# Editing a minibinder for an Enterococcus LytTR domain

The target is a LytTR family DNA-binding domain-containing protein from Enterococcus durans.

Target sequence: MPISKILFFESSHKSHRVEVHLKNRQFEIYGKLSDVVKMHPTFITSHKSFVVNIKNVRSVNTKERIVTFVNGETCYISHRFQKNLLSQLDSHH

Starting binder: MDEEKINELISRLFEAQIAYNQGKISKEEFEKRVAKIAELAVDLVDLDQIEELQKIMDKVAKKYGISAEEKQKLFIKFLLELLAARQ

The two are predicted to dock like this:
Amino acid sequence: MPISKILFFESSHKSHRVEVHLKNRQFEIYGKLSDVVKMHPTFITSHKSFVVNIKNVRSVNTKERIVTFVNGETCYISHRFQKNLLSQLDSHH
Amino acid sequence: MDEEKINELISRLFEAQIAYNQGKISKEEFEKRVAKIAELAVDLVDLDQIEELQKIMDKVAKKYGISAEEKQKLFIKFLLELLAARQ
């Protein structure tokens, strides 16, 4: 289960960098969200700037469009990706 | 970090990738080799050094003629195993 420590990935359009968010720290790699999203079925796009690991999602607030992770960190859901994310969460919960 | 030992481990990653591409080893054997190499590397690379590790992989990849796309997939696979090996 090598992916349990990752909460989510975050991109910057200008830098071609991806931040990897772990429970207690973060680090950067060179690349794009498309490099990471295909690497594991629990990596699901929530927003143009975020790919979440649904194994570490605690809750989703659809009114505020916020994903909350097991450590209390948050990221956003965009309208475009909300339906698929919720469907994938139902499948894995 | 011990760059000489890291270069050796990264070379083994690319050799495993090539063996897999050639059908000489199964997907399961390839994944086991990546996980073992990550286990050997885990104490040699701190999370603050992951960008440096990626730069070393870029240099070594040139020797093996691996496409940029395939190298990036291997890097992400290795990174995931490295994170799993950390306690």
């Amino acid at each position: 289960m090598p992916i349990s420590k990752i909460l989510f990935f975050e991109s910057s359009h200008k830098s071609h960098r991806v931040e990897v968010h772990l429970k207690n720290r973060q680090f950067e790699i060179y690349g794009k969200l498309s490099d990471v999203v295909k690497m594991h079925p629990t990596f699901i796009t929530s927003h143009k700037s975020f790919v979440v690991n649904i194994k570490n999602v605690r809750s989703v607030n659809t009114k505020e469009r916020i994903v909350t992770f097991v450590n209390g960190e948050t990221c956003y859901i965009s309208h475009r990706f909300q339906k698929n994310l919720l469907s994938q969460l139902d499948s894995h919960h | 970090m011990d760059e000489e030992k890291i270069n050796e481990l990264i070379s083994r990653l690319f050799e495993a990738q090539i063996a897999y591409n050639q059908g000489k080893i199964s997907k399961e054997e390839f994944e086991k080799r990546v996980a073992k190499i990550a286990e050997l590397a885990v104490d040699l690379v701190d999370l603050d050094q992951i960008e440096e590790l990626q730069k070393i992989m870029d240099k070594v990849a040139k020797k093996y003629g691996i496409s940029a796309e395939e190298k990036q997939k291997l890097f992400i696979k290795f990174l995931l195993e490295l994170l799993a090996a950390r306690q």

Every structure here, and every gain, loss or tie in binding, is computed rather than measured.

## 1. I50V

The binder's Ile50, in helix 3, packs against the target's Phe27. Would you expect I50V to loosen the predicted hold?

No, it is about unchanged, and the starting design remains the baseline. Valine still reaches Phe27, which suggests that a slightly smaller branched side chain is enough.

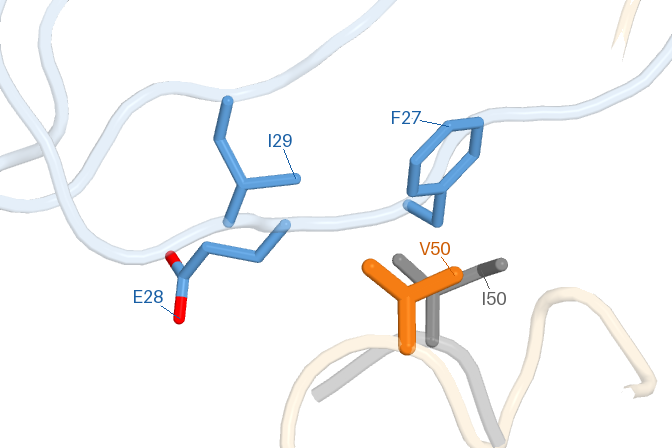
I50V beside target Phe27, Glu28 and Ile29, with the old side chain gray, the new one orange and the target's residues blue. Here and below, any dashes link polar atoms that lie close in one sampled model; the description keeps to bonds found in a majority of the models.

## 2. K73E/L83W

In binder helix 4, Lys73 grazes the target's Lys38 and Met39, while Leu83 nestles against Ile6, Leu22 and Phe27 and hydrogen-bonds to Lys5 through its backbone. Is predicted binding stronger or weaker with K73E/L83W?

Much weaker, with no reliable binding arrangement emerging. Tryptophan may be too bulky for leucine's spot, though the charge reversal could also contribute.

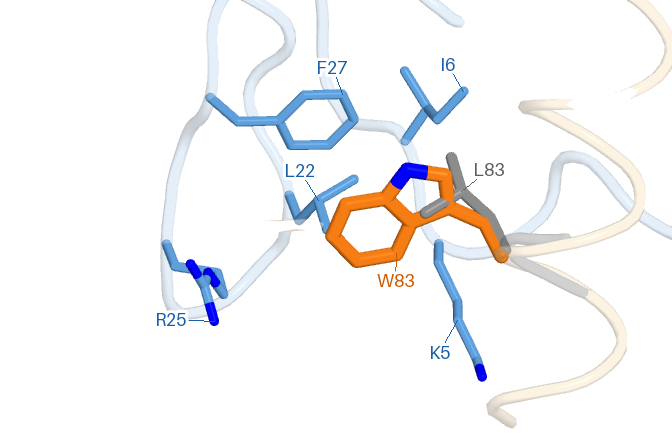
L83W laid onto the earlier pose, near target Lys5, Ile6, Leu22, Arg25 and Phe27.

## 3. E69S/L79P

Also in helix 4, Glu69 forms a salt bridge with the target's Lys38, and Leu79 rests on Phe27. Does E69S/L79P retain, exceed or fall short of the baseline's predicted binding?

It falls far short. Ser69 has no lasting contact, and Pro79 meets target Ile29 instead. Binder Asp48 loses its salt bridge to Arg25, and binder Gln72 its hydrogen bonds to Asp35 and the Tyr30 backbone. Proline probably distorts the helix, though losing Glu69's bridge may matter too.

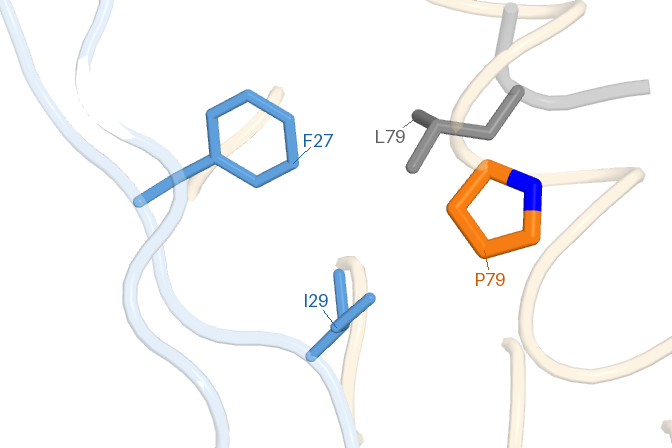
L79P with target Phe27 and Ile29.

## 4. Q54K/F75L

The binder's Gln54, in helix 3, lies against target Tyr30 and hydrogen-bonds to its backbone. Phe75, in helix 4, leans on target Ile29. If you tried Q54K/F75L, what prediction would you anticipate?

A steep decline, and the complex cannot be modelled with confidence. Lysine cannot both donate and accept hydrogen bonds as glutamine does, and leucine fills less space than phenylalanine. Either could be responsible.

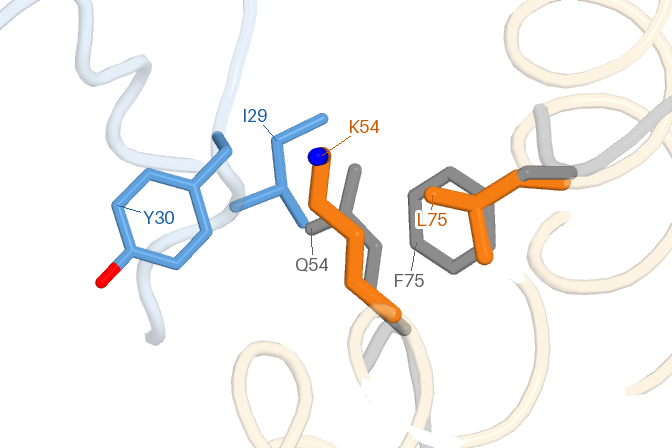
Q54K/F75L laid onto the earlier pose, beside target Ile29 and Tyr30.

## 5. L80E

Leu80, in binder helix 4, sits against the target's Ile3 and Phe43. What does L80E do to predicted binding?

It weakens it. Glutamate only skims target Ser4, Ile6, His40 and Phe43, and binder Gln72 lets go of Asp35. This oily patch likely offers a charged group little in return for shedding its water.

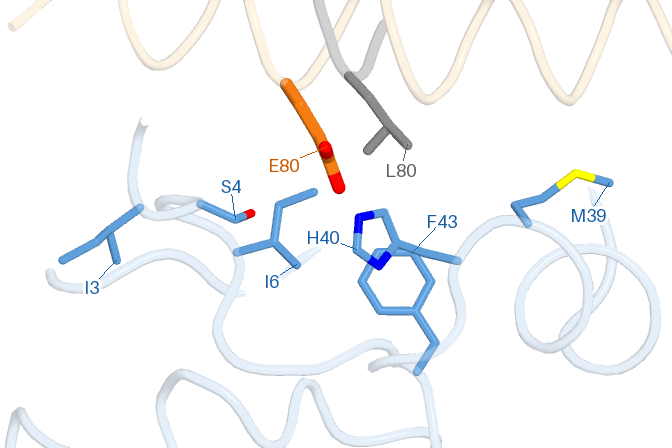
L80E among target Ile3, Ser4, Ile6, Met39, His40 and Phe43.

## 6. L40K/R86M

The binder's Leu40, in helix 2, makes no lasting target contact. Arg86, in the tail, has a backbone hydrogen bond to target Lys5 and lies near the similarly charged Arg25. Does L40K/R86M reduce the predicted hold?

No, the hold becomes firmer, and this variant is the new baseline. Lys40 stays off the interface, and Met86 merely brushes Lys5. Relief of the repulsion from Arg25 is a plausible reason, but neither edit is tested alone.

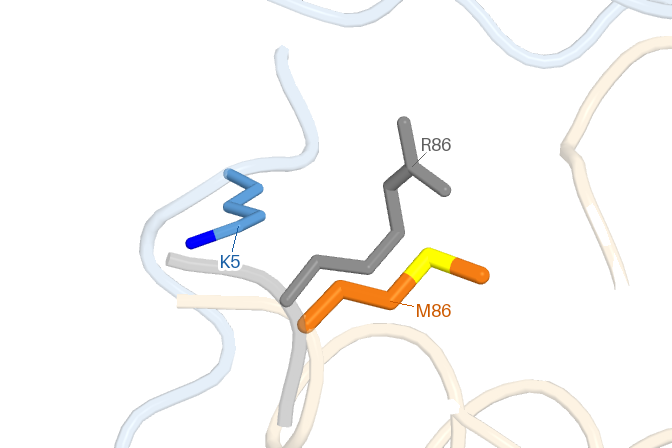
R86M next to target Lys5.

## 7. F75Y/Q87H

Binder Phe75 touches target Ile29, and the terminal Gln87 rests against target Lys5. Would you expect F75Y/Q87H to loosen the modelled grip?

Yes, considerably. Tyr75 contacts target Tyr30 instead, and His87 hardly reaches Lys5. Binder Gln54 and Asp58 gain hydrogen bonds, but Gln72 loses those to Tyr30 and Asp35. The added hydroxyl may force a poorer fit, though histidine's share is unknown.

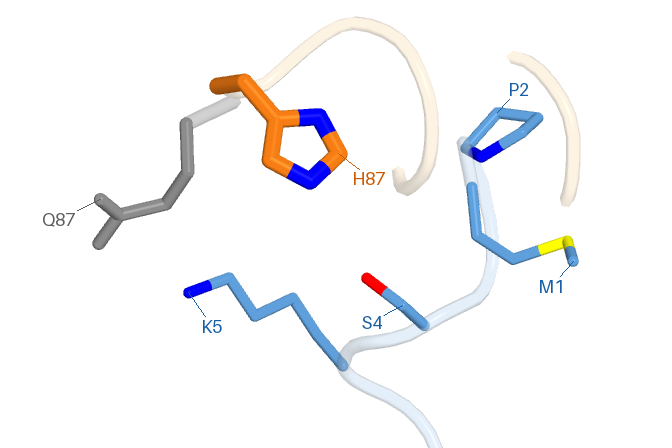
Q87H near target Met1, Pro2, Ser4 and Lys5.

## 8. F75Y/M86Q

The baseline has Phe75 on the target's Ile29 and Met86 just touching Lys5. Which word fits predicted binding for F75Y/M86Q, stronger or weaker?

Weaker, by a wide margin, and no dependable pose is found. Tyr75 has now fared badly with different partners, which casts suspicion on its polar hydroxyl without isolating it.

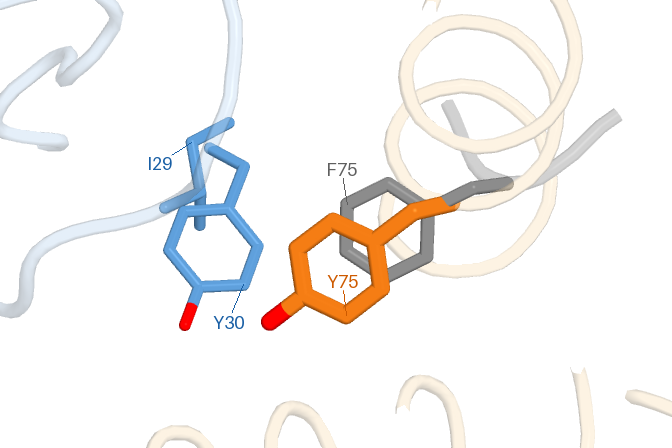
F75Y with target Ile29 and Tyr30.

## 9. E8L/L83W

Glu8, in binder helix 1, lies off the interface, while Leu83 now contacts the target's Ile6 and Phe27. Does E8L/L83W match, beat or trail the baseline's computed binding?

It trails far behind. Leu8 stays clear of the target, Trp83 lies against Leu22 and Arg25 instead, and binder Gln72 parts from Asp35. Together with variant 2, this suggests the large ring does not fit where leucine does.

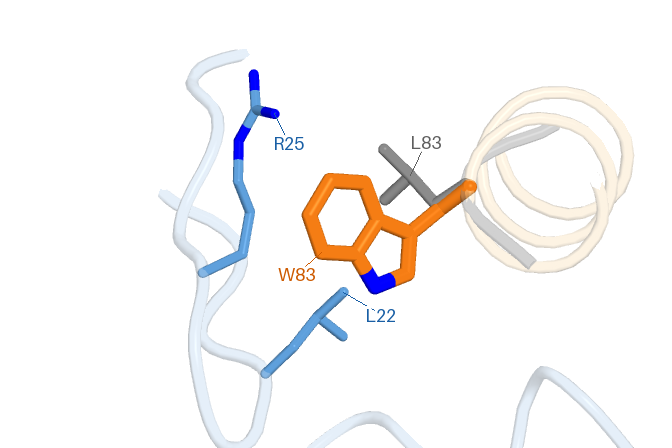
L83W near target Leu22 and Arg25, with the old binder laid onto the new pose.

## 10. L47F/I50E

The binder's Leu47, in the loop before helix 3, covers target Arg25 and Phe27, and Ile50 also touches Phe27. What would you anticipate for modelled binding with L47F/I50E?

A large decline, and the binder shifts position. Phe47 meets target Phe27 and Ile29, while Glu50 leaves Phe27 for a salt bridge with Arg17 and a hydrogen bond to the Tyr30 backbone. Binder Gln54 and Gln72 lose their own bonds to that backbone. The new contacts apparently cannot replace the original fit.

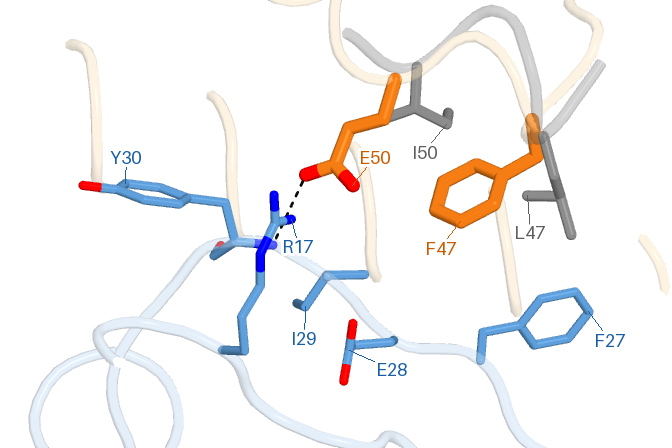
L47F/I50E with target Arg17 and Phe27 through Tyr30, the old binder laid onto the new pose.

## 11. I50L

Binder Ile50 rests on the target's Phe27. What does I50L, a swap for its isomer, do to computed binding?

It weakens it sharply. Leucine still contacts Phe27, but binder Gln72 loses its hydrogen bonds to Tyr30 and Asp35. Since valine is tolerated, the position may need branching close to the backbone, which isoleucine and valine share and leucine lacks.

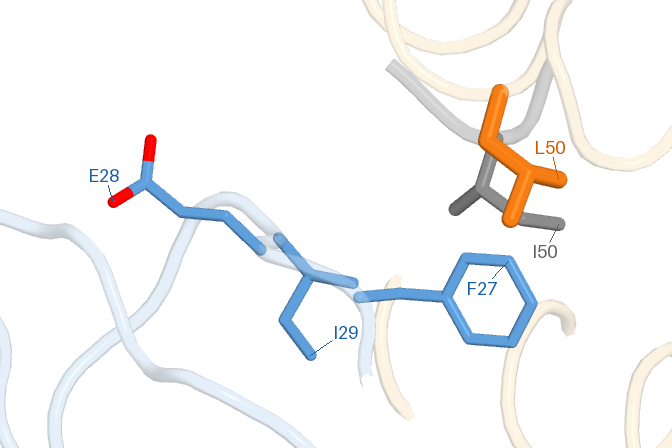
I50L beside target Phe27, Glu28 and Ile29.

## 12. L47I/Q87K

Binder Leu47 lies on target Arg25 and Phe27, and Gln87 on target Lys5. Does L47I/Q87K lessen the predicted hold?

Yes, the hold is reduced. Ile47 keeps both partners and adds Leu22, but Lys87 makes only glancing contact with Lys5, and binder Gln72 loses its hydrogen bond to Asp35. Altered loop packing or lysine facing lysine could each be at work.

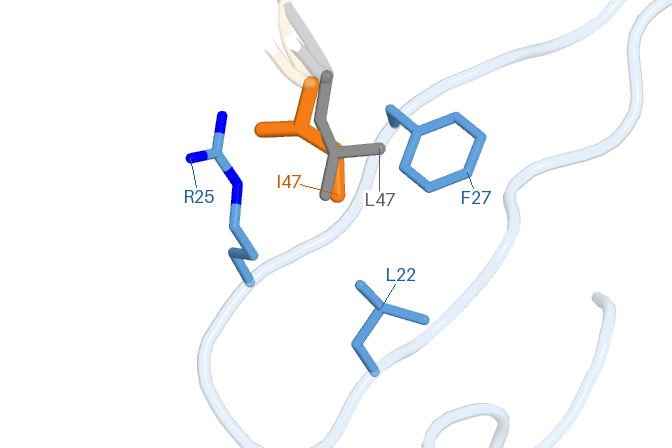
L47I with target Leu22, Arg25 and Phe27.

## 13. I50R/A84Y

The binder's Ile50 contacts target Phe27, while Ala84, in helix 4, has no consistent partner in this baseline. Would you expect I50R/A84Y to loosen the computed hold?

Yes, greatly, leaving no trustworthy pose. A long, charged arginine seems ill suited to a spot that favors compact, oily side chains, and the tyrosine could add crowding.

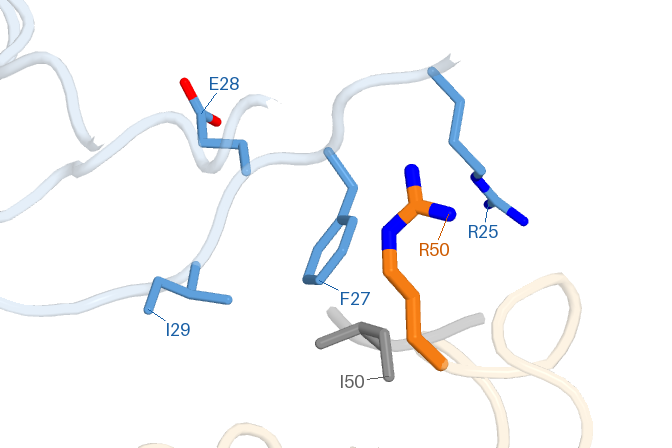
I50R near target Arg25, Phe27, Glu28 and Ile29.

## 14. L47I

Binder Leu47 packs against the target's Arg25 and Phe27. With L47I alone, is predicted binding stronger or weaker?

Weaker, so this edit could account for variant 12 without Q87K. Again Ile47 adds target Leu22, and again binder Gln72 loses its bond to Asp35. The different branching may nudge the whole binder, and the extra contact does not compensate.

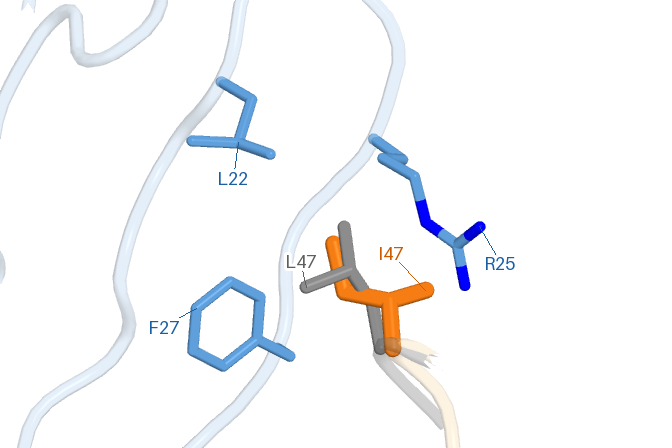
L47I alone, against target Leu22, Arg25 and Phe27.

## 15. F14L/K73A

Phe14, in binder helix 1, sits away from the target, and Lys73 only grazes target Met39. Does F14L/K73A retain, exceed or fall short of the baseline's modelled binding?

It exceeds it and becomes the baseline. Neither new residue gains a contact, although binder Ile76 picks up target Asp35 and Phe75 slips off Ile29. These small changes do not explain the gain, and neither edit can take sole credit.

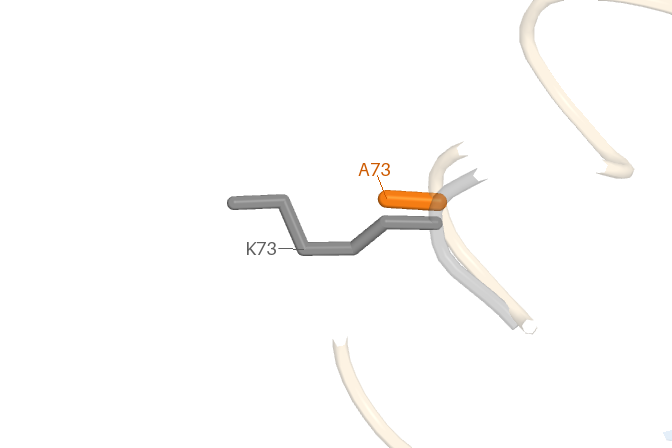
K73A, with no target residue close enough to draw.

## 16. K77I/Q87E

Lys77, in binder helix 4, brushes the target's Met39, and Gln87 lies on Lys5. What prediction would you anticipate for K77I/Q87E?

A decline. Ile77 still only brushes Met39, while Glu87 keeps Lys5 and adds a hydrogen bond to target Ser4. The contacts offer no clear reason for the drop.

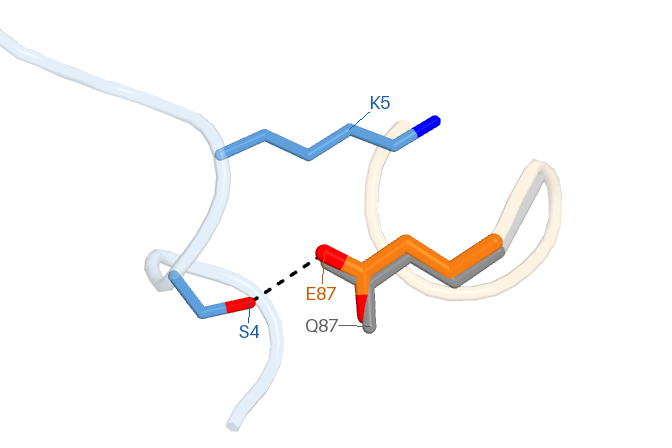
Q87E beside target Ser4 and Lys5.

## 17. E51Q

Glu51, in binder helix 3, forms a salt bridge with target Arg17 and sits close to the negatively charged Glu28. What does E51Q do to predicted binding?

It strengthens it, and the edit joins the baseline. Gln51 gives up the bridge but hydrogen-bonds to Glu28 and packs along Glu28, Ile29 and Tyr30. Binder Gln54 and Lys55 also gain contact with this strand. Replacing a repulsion with a hydrogen bond probably lets the helix settle against it.

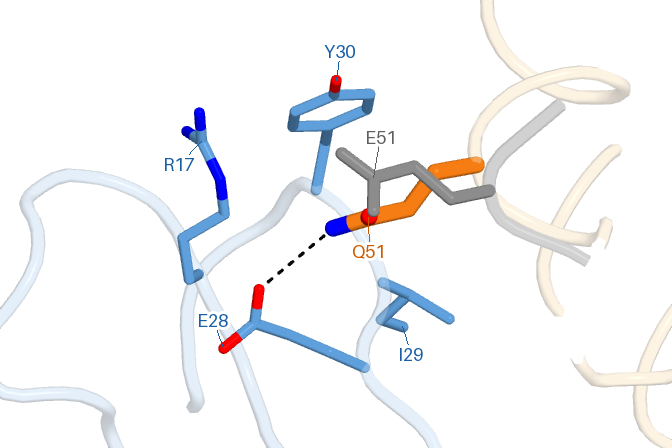
E51Q with target Arg17, Glu28, Ile29 and Tyr30.

## 18. L80V/Q87E

Binder Leu80 contacts the target's Ile3 and Phe43, and Gln87 now only skims Lys5. Does L80V/Q87E reduce the modelled hold?

No, it is essentially unaffected, so the baseline stays. Val80 keeps Phe43 and trades Ile3 for Met39. Glu87 hydrogen-bonds to target Ser4 and Lys5, while binder Leu47 leaves Phe27. Gains and losses may cancel, but a smaller nonpolar residue seems tolerable at position 80 in this pairing.

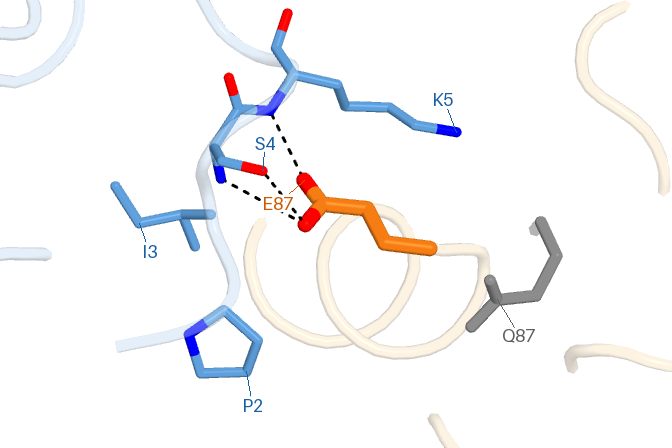
Q87E along target Pro2, Ile3, Ser4 and Lys5.

## What this target wants

The best design is variant 17, which carries F14L/L40K/E51Q/K73A/R86M. It has a confidently modelled interface and is predicted to bind far better than the start.

Final binder: MDEEKINELISRLLEAQIAYNQGKISKEEFEKRVAKIAEKAVDLVDLDQIQELQKIMDKVAKKYGISAEEKQALFIKFLLELLAAMQ

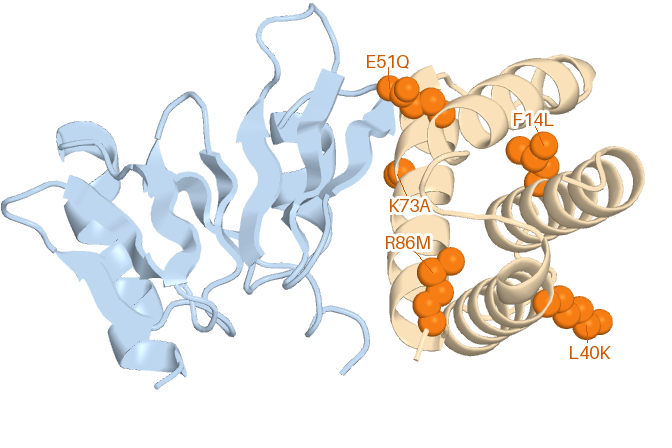
The final complex, with the target pale blue, the binder pale orange and the side chains that differ from the start as orange spheres.

The predictions favor closely fitted nonpolar side chains around the target's Phe27, supplied by binder Leu47, Ile50, Leu79 and Leu83. Position 47 prefers leucine to isoleucine, while position 50 takes isoleucine or valine but not leucine. Binder Ile76 covers target Met39, and position 80 needs an oily side chain facing Phe43.

Polar contacts frame this patch. In the binder, Asp46 and Asp48 pair with target Arg25, and a neutral Gln51 suits target Glu28. Gln54 and Gln72 hydrogen-bond to the target's Tyr30 backbone, and Gln72 also bonds to Asp35, a link missing from many weaker variants.

The predictions argue against charge at binder positions 50 and 80. More tentatively, since these edits came in pairs, they disfavor proline at 79, tryptophan at 83, replacing Phe75, and a positive charge at 86 near target Arg25. Overall, they favor keeping the core's shape and easing like-charge encounters at its edge.